# Nanobody mutations at a virion protein surface

Target, a virion protein (possibly a single domain of it): MVELGYFSKTWVVDVTAASDVFANPGNGQTFMLRADRKIHIARSVDNNAEATTGDCLLLADEPASFAMEVGGSIAFILADGETDGKIFITQVN

Starting nanobody (VHH, 118 residues): QVQLVESGGGLVQAGGSLRLSCVVSGSTIDNYNIGWYRQAPGKQRELVAAIYVDGAIYYVDSVKGRFTISKDNAKKTVYLQMNSLKPEDTADYFCNLAPVIGRRINVWGQGTQVTVSS

Backbone model:
């Protein structure tokens, strides 16, 4: 059984054809991500993740949960054929 | 333009103490993940201690209980208090500011050398 914690803070971030990053704002936290476009994501153990169109694909409006390493990050980039959009990253406590 | 100036390094006997400072200009430090990194010759840079935006604090296992990271937002200064120093702590020490969103600001000064003699 997977339990969601409290939904405490959401970052709203632009997603474009250039890879960009969300760095862990804390220590060992769980996050929920949703995008309004198809995107690719990649995680890294450091604060400088890079995403390419060869990385994990997330469909528009399908939430995904993930944890980040201490000092880690997640990167994101638009899937081919998408226009610029938004990513919503929510801290789950 | 954001700039970071590390100071406080030097030569110290094993068991001794040093206090490193990192003065930040060109930005506040309130909303950044803040870290101290070290790099010994021939090794990759490693994160030693960090203060995260949410207030959480991290230390690498080898320094827990000996090092203390702190900051003064008004002075835009980050500190690393290093106690009970060991020869394996010998390295160049660098501070770093990274935003939560967007590419990490890779601002490196010259660093400050810490040498721990036995």

The site centred on the target stretch from Ser19 to Asn27, a short strand with loop residues at either end. Around it lay the hydrophobic Trp11, Val13 and Phe31, a mostly polar loop from Asn47 to Glu50, and a loop carrying Val70 and Gly71. The starting nanobody could not be placed reliably on the target.

All structures and binding effects described here were computed, not measured. Each variant was made from the working design, the best one up to that point, and compared with it. Numbering is sequential along each chain and follows no antibody scheme.

## 1. p.Gly102Phe

Binder Gly102, in CDR3, had no assignable contacts. Replacing it with phenylalanine was predicted to be harmful. The placement stayed uncertain, leaving no structural explanation.

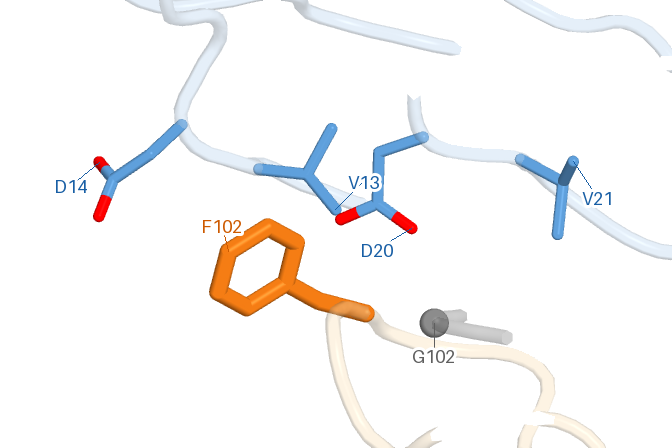
p.Gly102Phe, with the old residue gray, the new side chain orange, and target Val13, Asp14, Asp20 and Val21 blue. In every panel, a dashed line is a polar contact in that particular model; a bond that most other predictions lack is treated as absent in the text.

## 2. p.Tyr58Trp

Binder Tyr58, a CDR2 residue with no defined partner, became the larger tryptophan. The variant scored below the working design and still lacked a dependable pose.

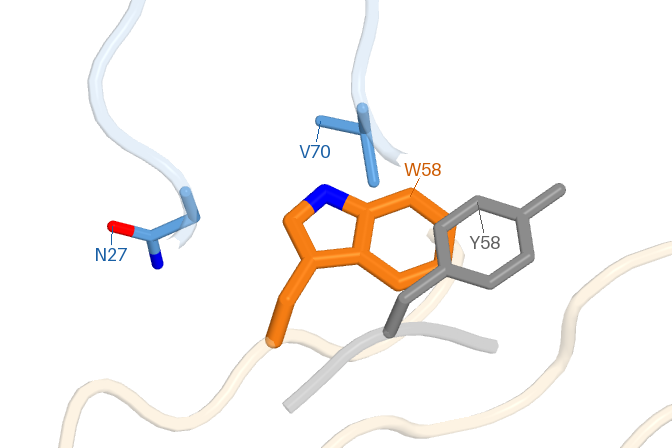
p.Tyr58Trp with target Asn27 and Val70.

## 3. p.Tyr58Trp/p.Val100Gly

The same tryptophan was combined with removal of the binder's Val100 side chain in CDR3; neither original residue had known contacts. Predicted binding was weaker. The complex remained too uncertain to show why.

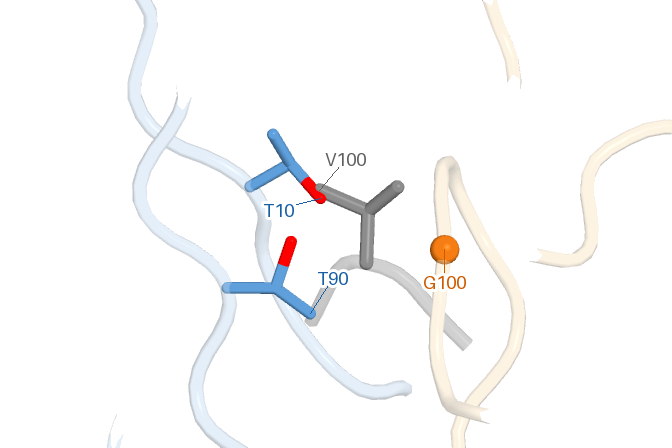
p.Val100Gly with target Thr10 and Thr90, the old binder overlaid on the new pose.

## 4. p.Arg103Tyr

Binder Arg103 in CDR3, also without assigned partners, traded its positive charge for an aromatic ring. This was predicted to be deleterious, and again no trustworthy interface emerged.

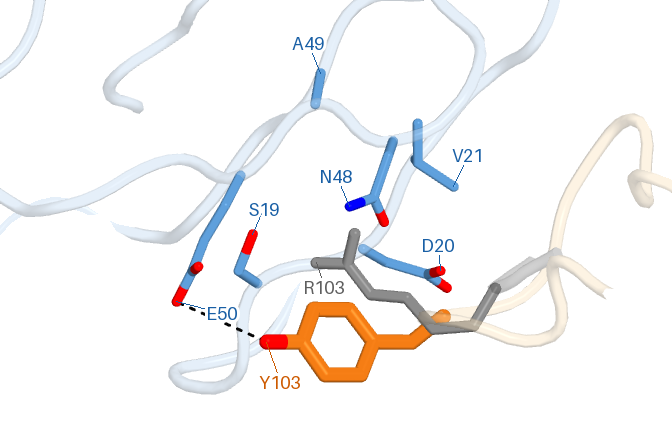
p.Arg103Tyr with target Ser19, Asp20, Asn48 and Glu50.

## 5. p.Ala98Arg

Binder Ala98, whose surroundings on the target were undefined, became arginine in CDR3. The variant was predicted to bind better and became the working design.

The nanobody now had a well-defined pose. Arg98 lay against target Val21, Ala23 and Asn47, and hydrogen-bonded to the Asn47 backbone and to Asn48. Its long stem and donor-rich tip probably anchored CDR3 by spanning the strand and the polar loop.

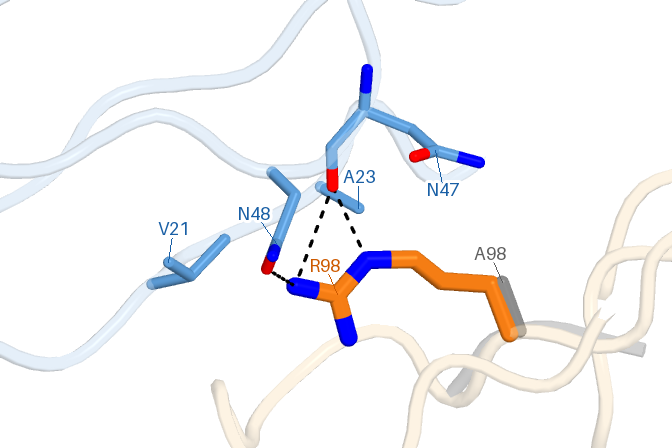
p.Ala98Arg with target Val21, Ala23, Asn47 and Asn48.

## 6. p.Arg98Glu/p.Asn106Asp

Two binder CDR3 residues became acidic: Arg98, bonded to target Asn47 and Asn48, and Asn106, bonded to target Asn47. Together the mutations were predicted to be harmful.

Glu98 still touched target Ala23 and hydrogen-bonded to Asn47, but not to Asn48. Asp106 had no stable partner, and binder Asn96 lost its bond to target Asn47. Carboxylates normally cannot donate hydrogen bonds, which may suit this loop poorly, although neither mutation was tested alone.

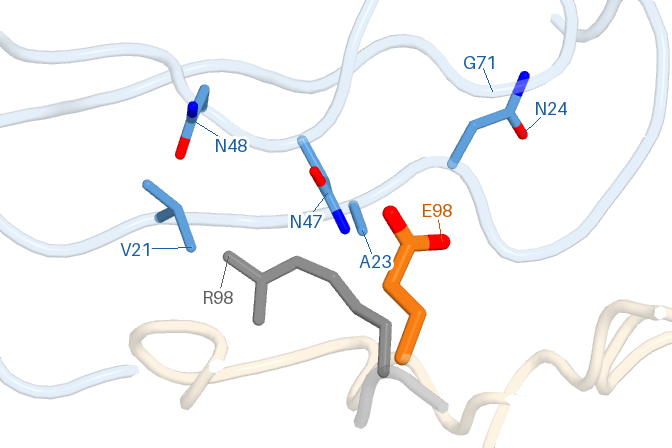
p.Arg98Glu with target Val21, Ala23, Asn47 and Asn48.

## 7. p.Arg98Asn

Binder Arg98, reaching from target Val21 and Ala23 to the polar loop, was shortened to asparagine. Predicted binding weakened, and the pose became uncertain again. Like alanine, asparagine was probably too short to bridge the two surfaces.

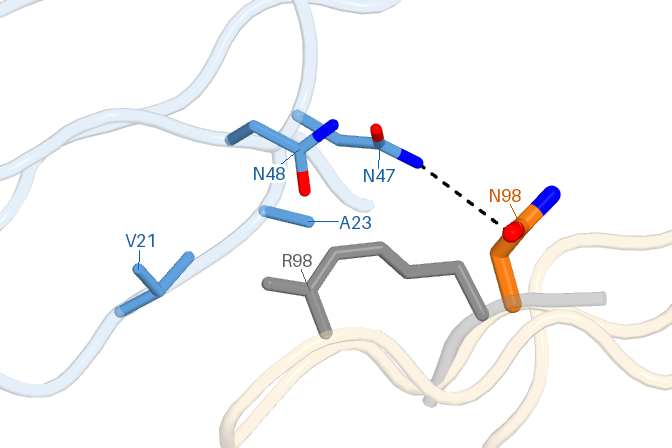
p.Arg98Asn with target Val21, Ala23, Asn47 and Asn48.

## 8. p.Tyr52Phe/p.Asp54Leu

In CDR2, binder Tyr52 rested on target Pro25, Gly26 and Val70 and hydrogen-bonded to the Gly71 backbone. Binder Asp54 met target Pro25 only through a backbone hydrogen bond. With phenylalanine and leucine in their places, predicted binding was much stronger, and both were carried forward.

Phe52 kept the ring contacts and now packed against target Gly71. Leu54 retained the backbone bond and added packing with target Pro25, Gly26 and Gln29. This uncharged patch plausibly favored nonpolar cover over a hydroxyl and a carboxylate, but the gain belonged to the pair.

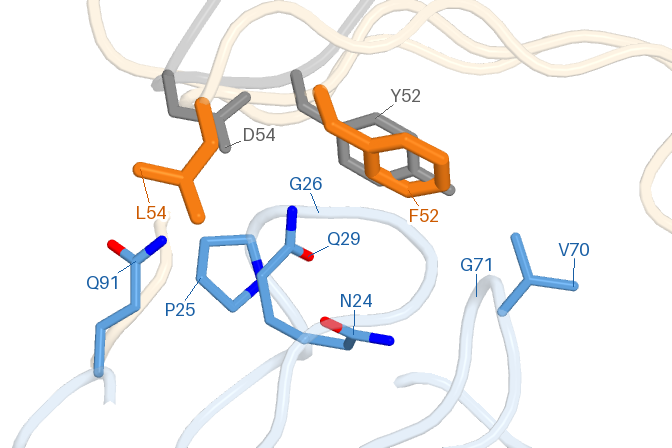
p.Tyr52Phe/p.Asp54Leu with target Pro25, Gly26, Gln29, Val70 and Gly71.

## 9. p.Phe52Tyr/p.Ile101Val

Binder Phe52, lying on target Pro25, Gly26, Val70 and Gly71, regained its hydroxyl. Binder Ile101 in CDR3, against target Val13 and Phe22, lost a carbon. The variant scored far below the working design.

Tyr52 no longer touched target Gly71, nor Val101 target Phe22. Hydrogen bonds to target Asn47 and Asn48 also disappeared, although CDR2 gained some packing elsewhere. A looser fit at either position could have contributed.

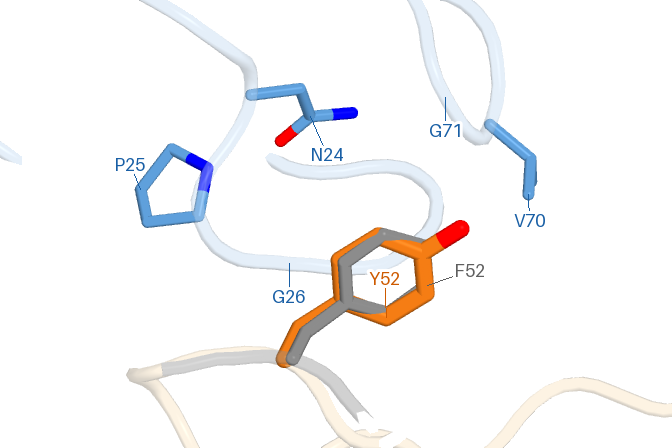
p.Phe52Tyr with target Pro25, Gly26, Val70 and Gly71.

## 10. p.Tyr58Asn

Binder Tyr58, which now leaned on target Val70, became asparagine. The result was predicted to bind worse.

Asn58 still touched target Val70, but a small amide probably covers a valine less well than a ring does. Farther away, binder Tyr37, Asn96 and Arg98 lost hydrogen bonds to the target's polar loop.

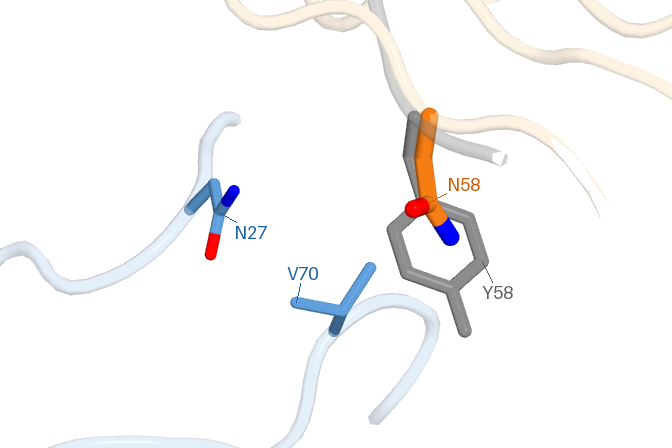
p.Tyr58Asn with target Asn27 and Val70.

## 11. p.Asn33Gln

Binder Asn33 in CDR1 hydrogen-bonded to the backbone of target Asn24. Lengthening it to glutamine was predicted to be deleterious.

Gln33 kept that bond and added contact with target Pro25. However, binder Phe52 left target Gly71, and binder Arg98 lost its bond to target Asn48. The extra length may have nudged the rest of the interface out of place.

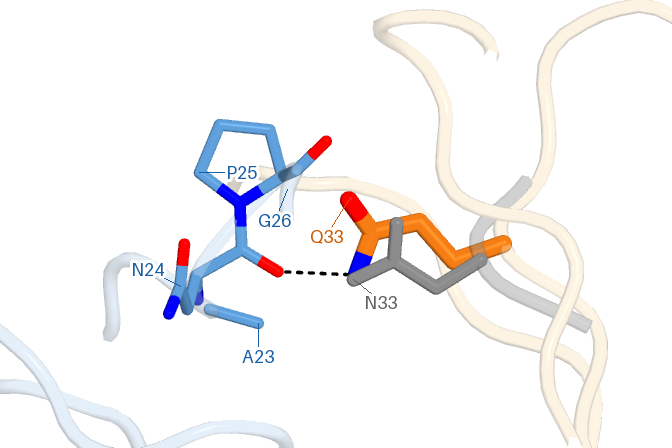
p.Asn33Gln with target Ala23, Asn24, Pro25 and Gly26.

## 12. p.Val100Leu/p.Arg103Pro

Binder Val100 sat among target Trp11, Phe22 and Pro25. Binder Arg103 formed a salt bridge with target Glu50, touched Val21 and hydrogen-bonded to Asp20, Asn48 and Ala49. Introducing leucine and proline made predicted binding much weaker.

Leu100 kept its backbone bond to target Ala23 but lost Phe22, while Pro103 only grazed target Asp20. Proline lacks both a charge and a backbone NH, which probably explained its lost contacts. Its share of the outcome could not be separated from leucine's.

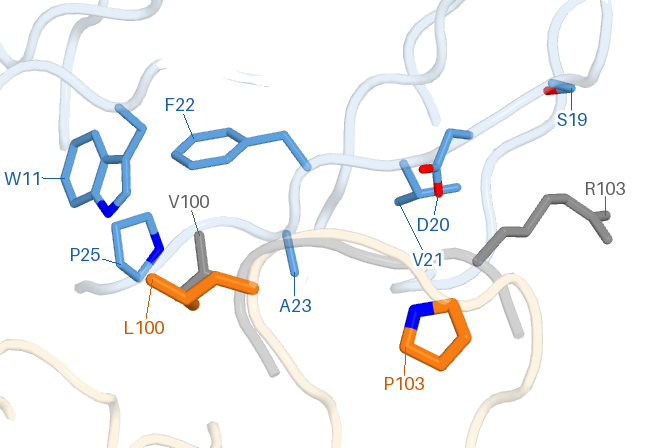
p.Val100Leu/p.Arg103Pro with target Trp11, Asp20, Phe22 and Pro25.

## 13. p.Arg98Gln

Glutamine replaced binder Arg98, which touched target Ala23 and bonded to Asn47 and Asn48. This variant scored below the working design.

Gln98 preserved the packing but not the hydrogen bonds. Medium-length side chains seemed sufficient to hold the pose, yet of the residues tried here only arginine bonded to target Asn48.

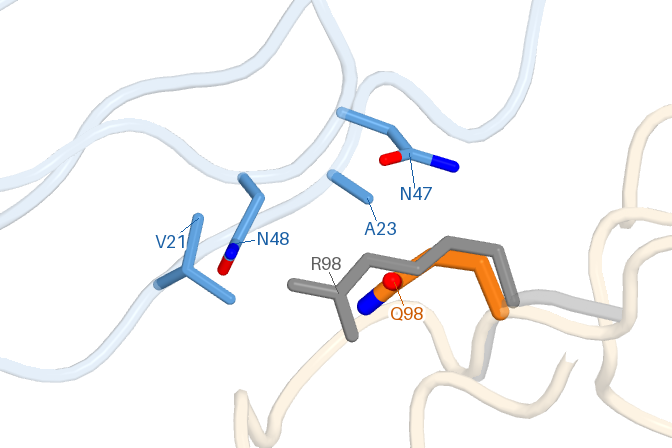
p.Arg98Gln with target Val21, Ala23, Asn47 and Asn48.

## 14. p.Tyr58Ala/p.Ile101Val

Two binder side chains were trimmed: Tyr58, on target Val70, and Ile101, on target Val13 and Phe22. The combination was predicted to be harmful.

Ala58 scarcely reached target Val70, and Val101 again missed target Phe22. Reduced hydrophobic contact at one or both positions was the likely cause.

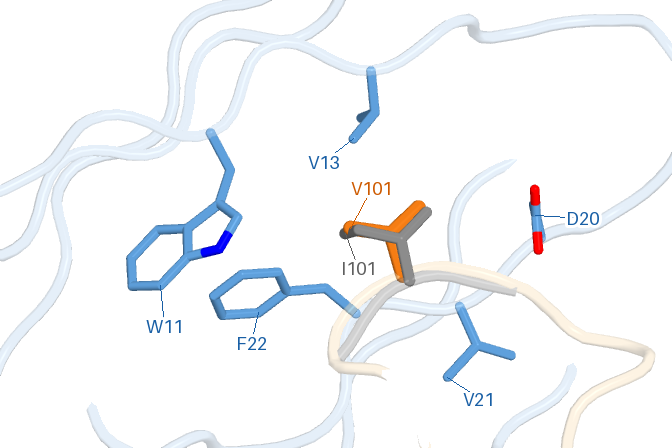
p.Ile101Val with target Trp11, Val13 and Phe22.

## 15. p.Pro99Ser

Binder Pro99 in CDR3, which only brushed target Ala23, became serine. The mutation was predicted to be beneficial and joined the working design.

Ser99 made equally little contact, so its own interactions did not explain the gain. Nearby, binder Ile101 reached target Trp11, and binder Arg103 bonded to target Ser19 while its backbone released target Asp20 and Asn48. Binder Tyr37 lost its bond to target Asn47, suggesting that bond was dispensable. Removing the proline ring may have let CDR3 settle differently.

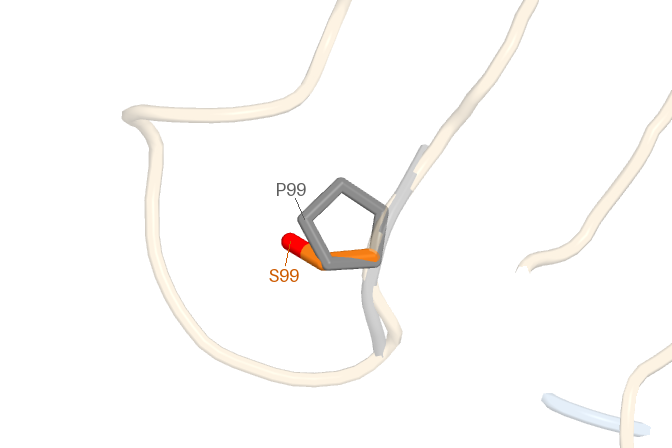
p.Pro99Ser, with no target residue close enough to be drawn.

## 16. p.Val53Ala

Binder Val53 in CDR2 shared a backbone hydrogen bond with target Pro25. Alanine here was predicted to be neutral, and valine was retained.

The bond persisted, and the backbone of binder Ile57 gained one to target Asn27. Position 53 apparently contributed mainly through its main chain.

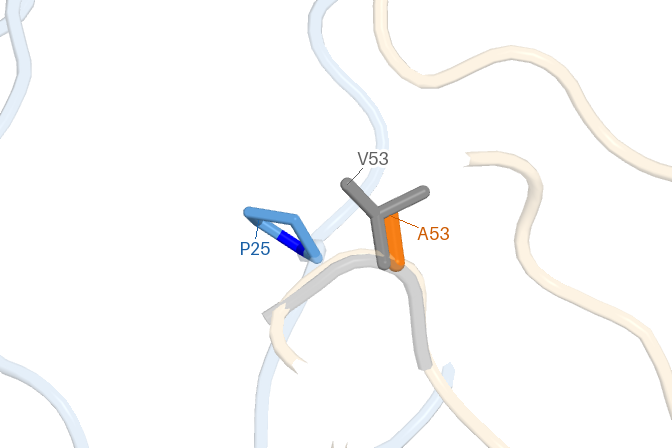
p.Val53Ala with target Pro25.

## 17. p.Asn106Thr

Binder Asn106, hydrogen-bonded to target Asn47, became threonine. The variant was predicted to bind far worse.

Thr106 hardly touched target Asn47, and binder Arg103 lost its salt bridge with target Glu50. The shorter, branched side chain probably could not match the amide's reach, with effects spreading along CDR3.

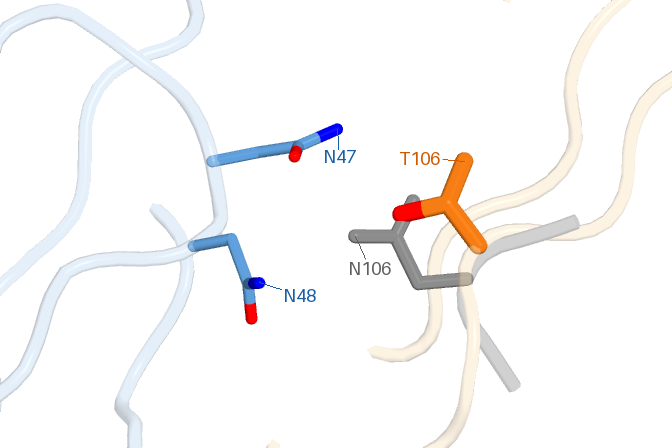
p.Asn106Thr with target Asn47 and Asn48.

## The final design

The best design was variant 15, carrying p.Tyr52Phe/p.Asp54Leu/p.Ala98Arg/p.Pro99Ser. It was predicted to bind far better than the start, with a confidently modelled interface.

Final sequence: QVQLVESGGGLVQAGGSLRLSCVVSGSTIDNYNIGWYRQAPGKQRELVAAIFVLGAIYYVDSVKGRFTISKDNAKKTVYLQMNSLKPEDTADYFCNLRSVIGRRINVWGQGTQVTVSS

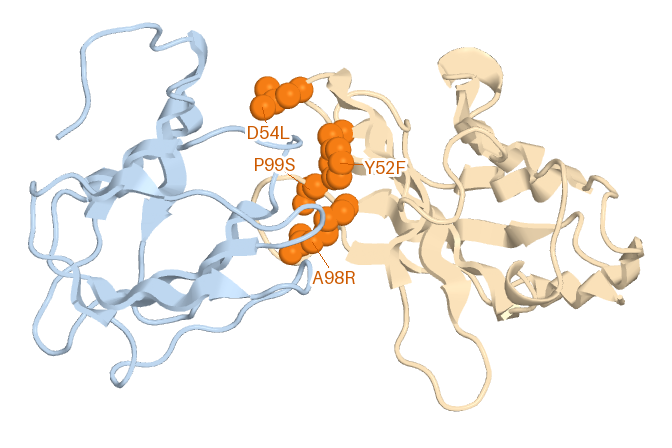
The final complex, with the target pale blue, the binder pale orange and the side chains that differ from the start as orange spheres.

## What this target wants from a binder

At the target's polar loop, the predictions favored hydrogen-bond donors with enough reach: arginine at binder position 98 for target Asn47 and Asn48, asparagine at 106 for target Asn47, and arginine at 103 for target Glu50.

Elsewhere they favored well-fitted hydrophobic side chains. Binder Phe52 and Leu54 covered target Pro25 and Gly26, with the leucine also reaching target Trp11 and Phe31 in the final model. Binder Tyr58 covered target Val70, and binder Val100 and Ile101 met the target's Trp11, Val13 and Phe22 patch. Backbone bonds from binder positions 53, 54, 100 and 102 ran along target Val21, Ala23 and Pro25. Serine was preferred to proline at binder position 99, and 53 tolerated alanine.

In the binder, the predictions argued against shortening Arg98, replacing Asn106 with threonine, lengthening Asn33, exchanging Tyr58 for tryptophan or asparagine, and placing aromatic rings at 102 or 103. Acids at 98 and 106, Leu100, Val101 and Pro103 were also disfavored, though only tested in combinations.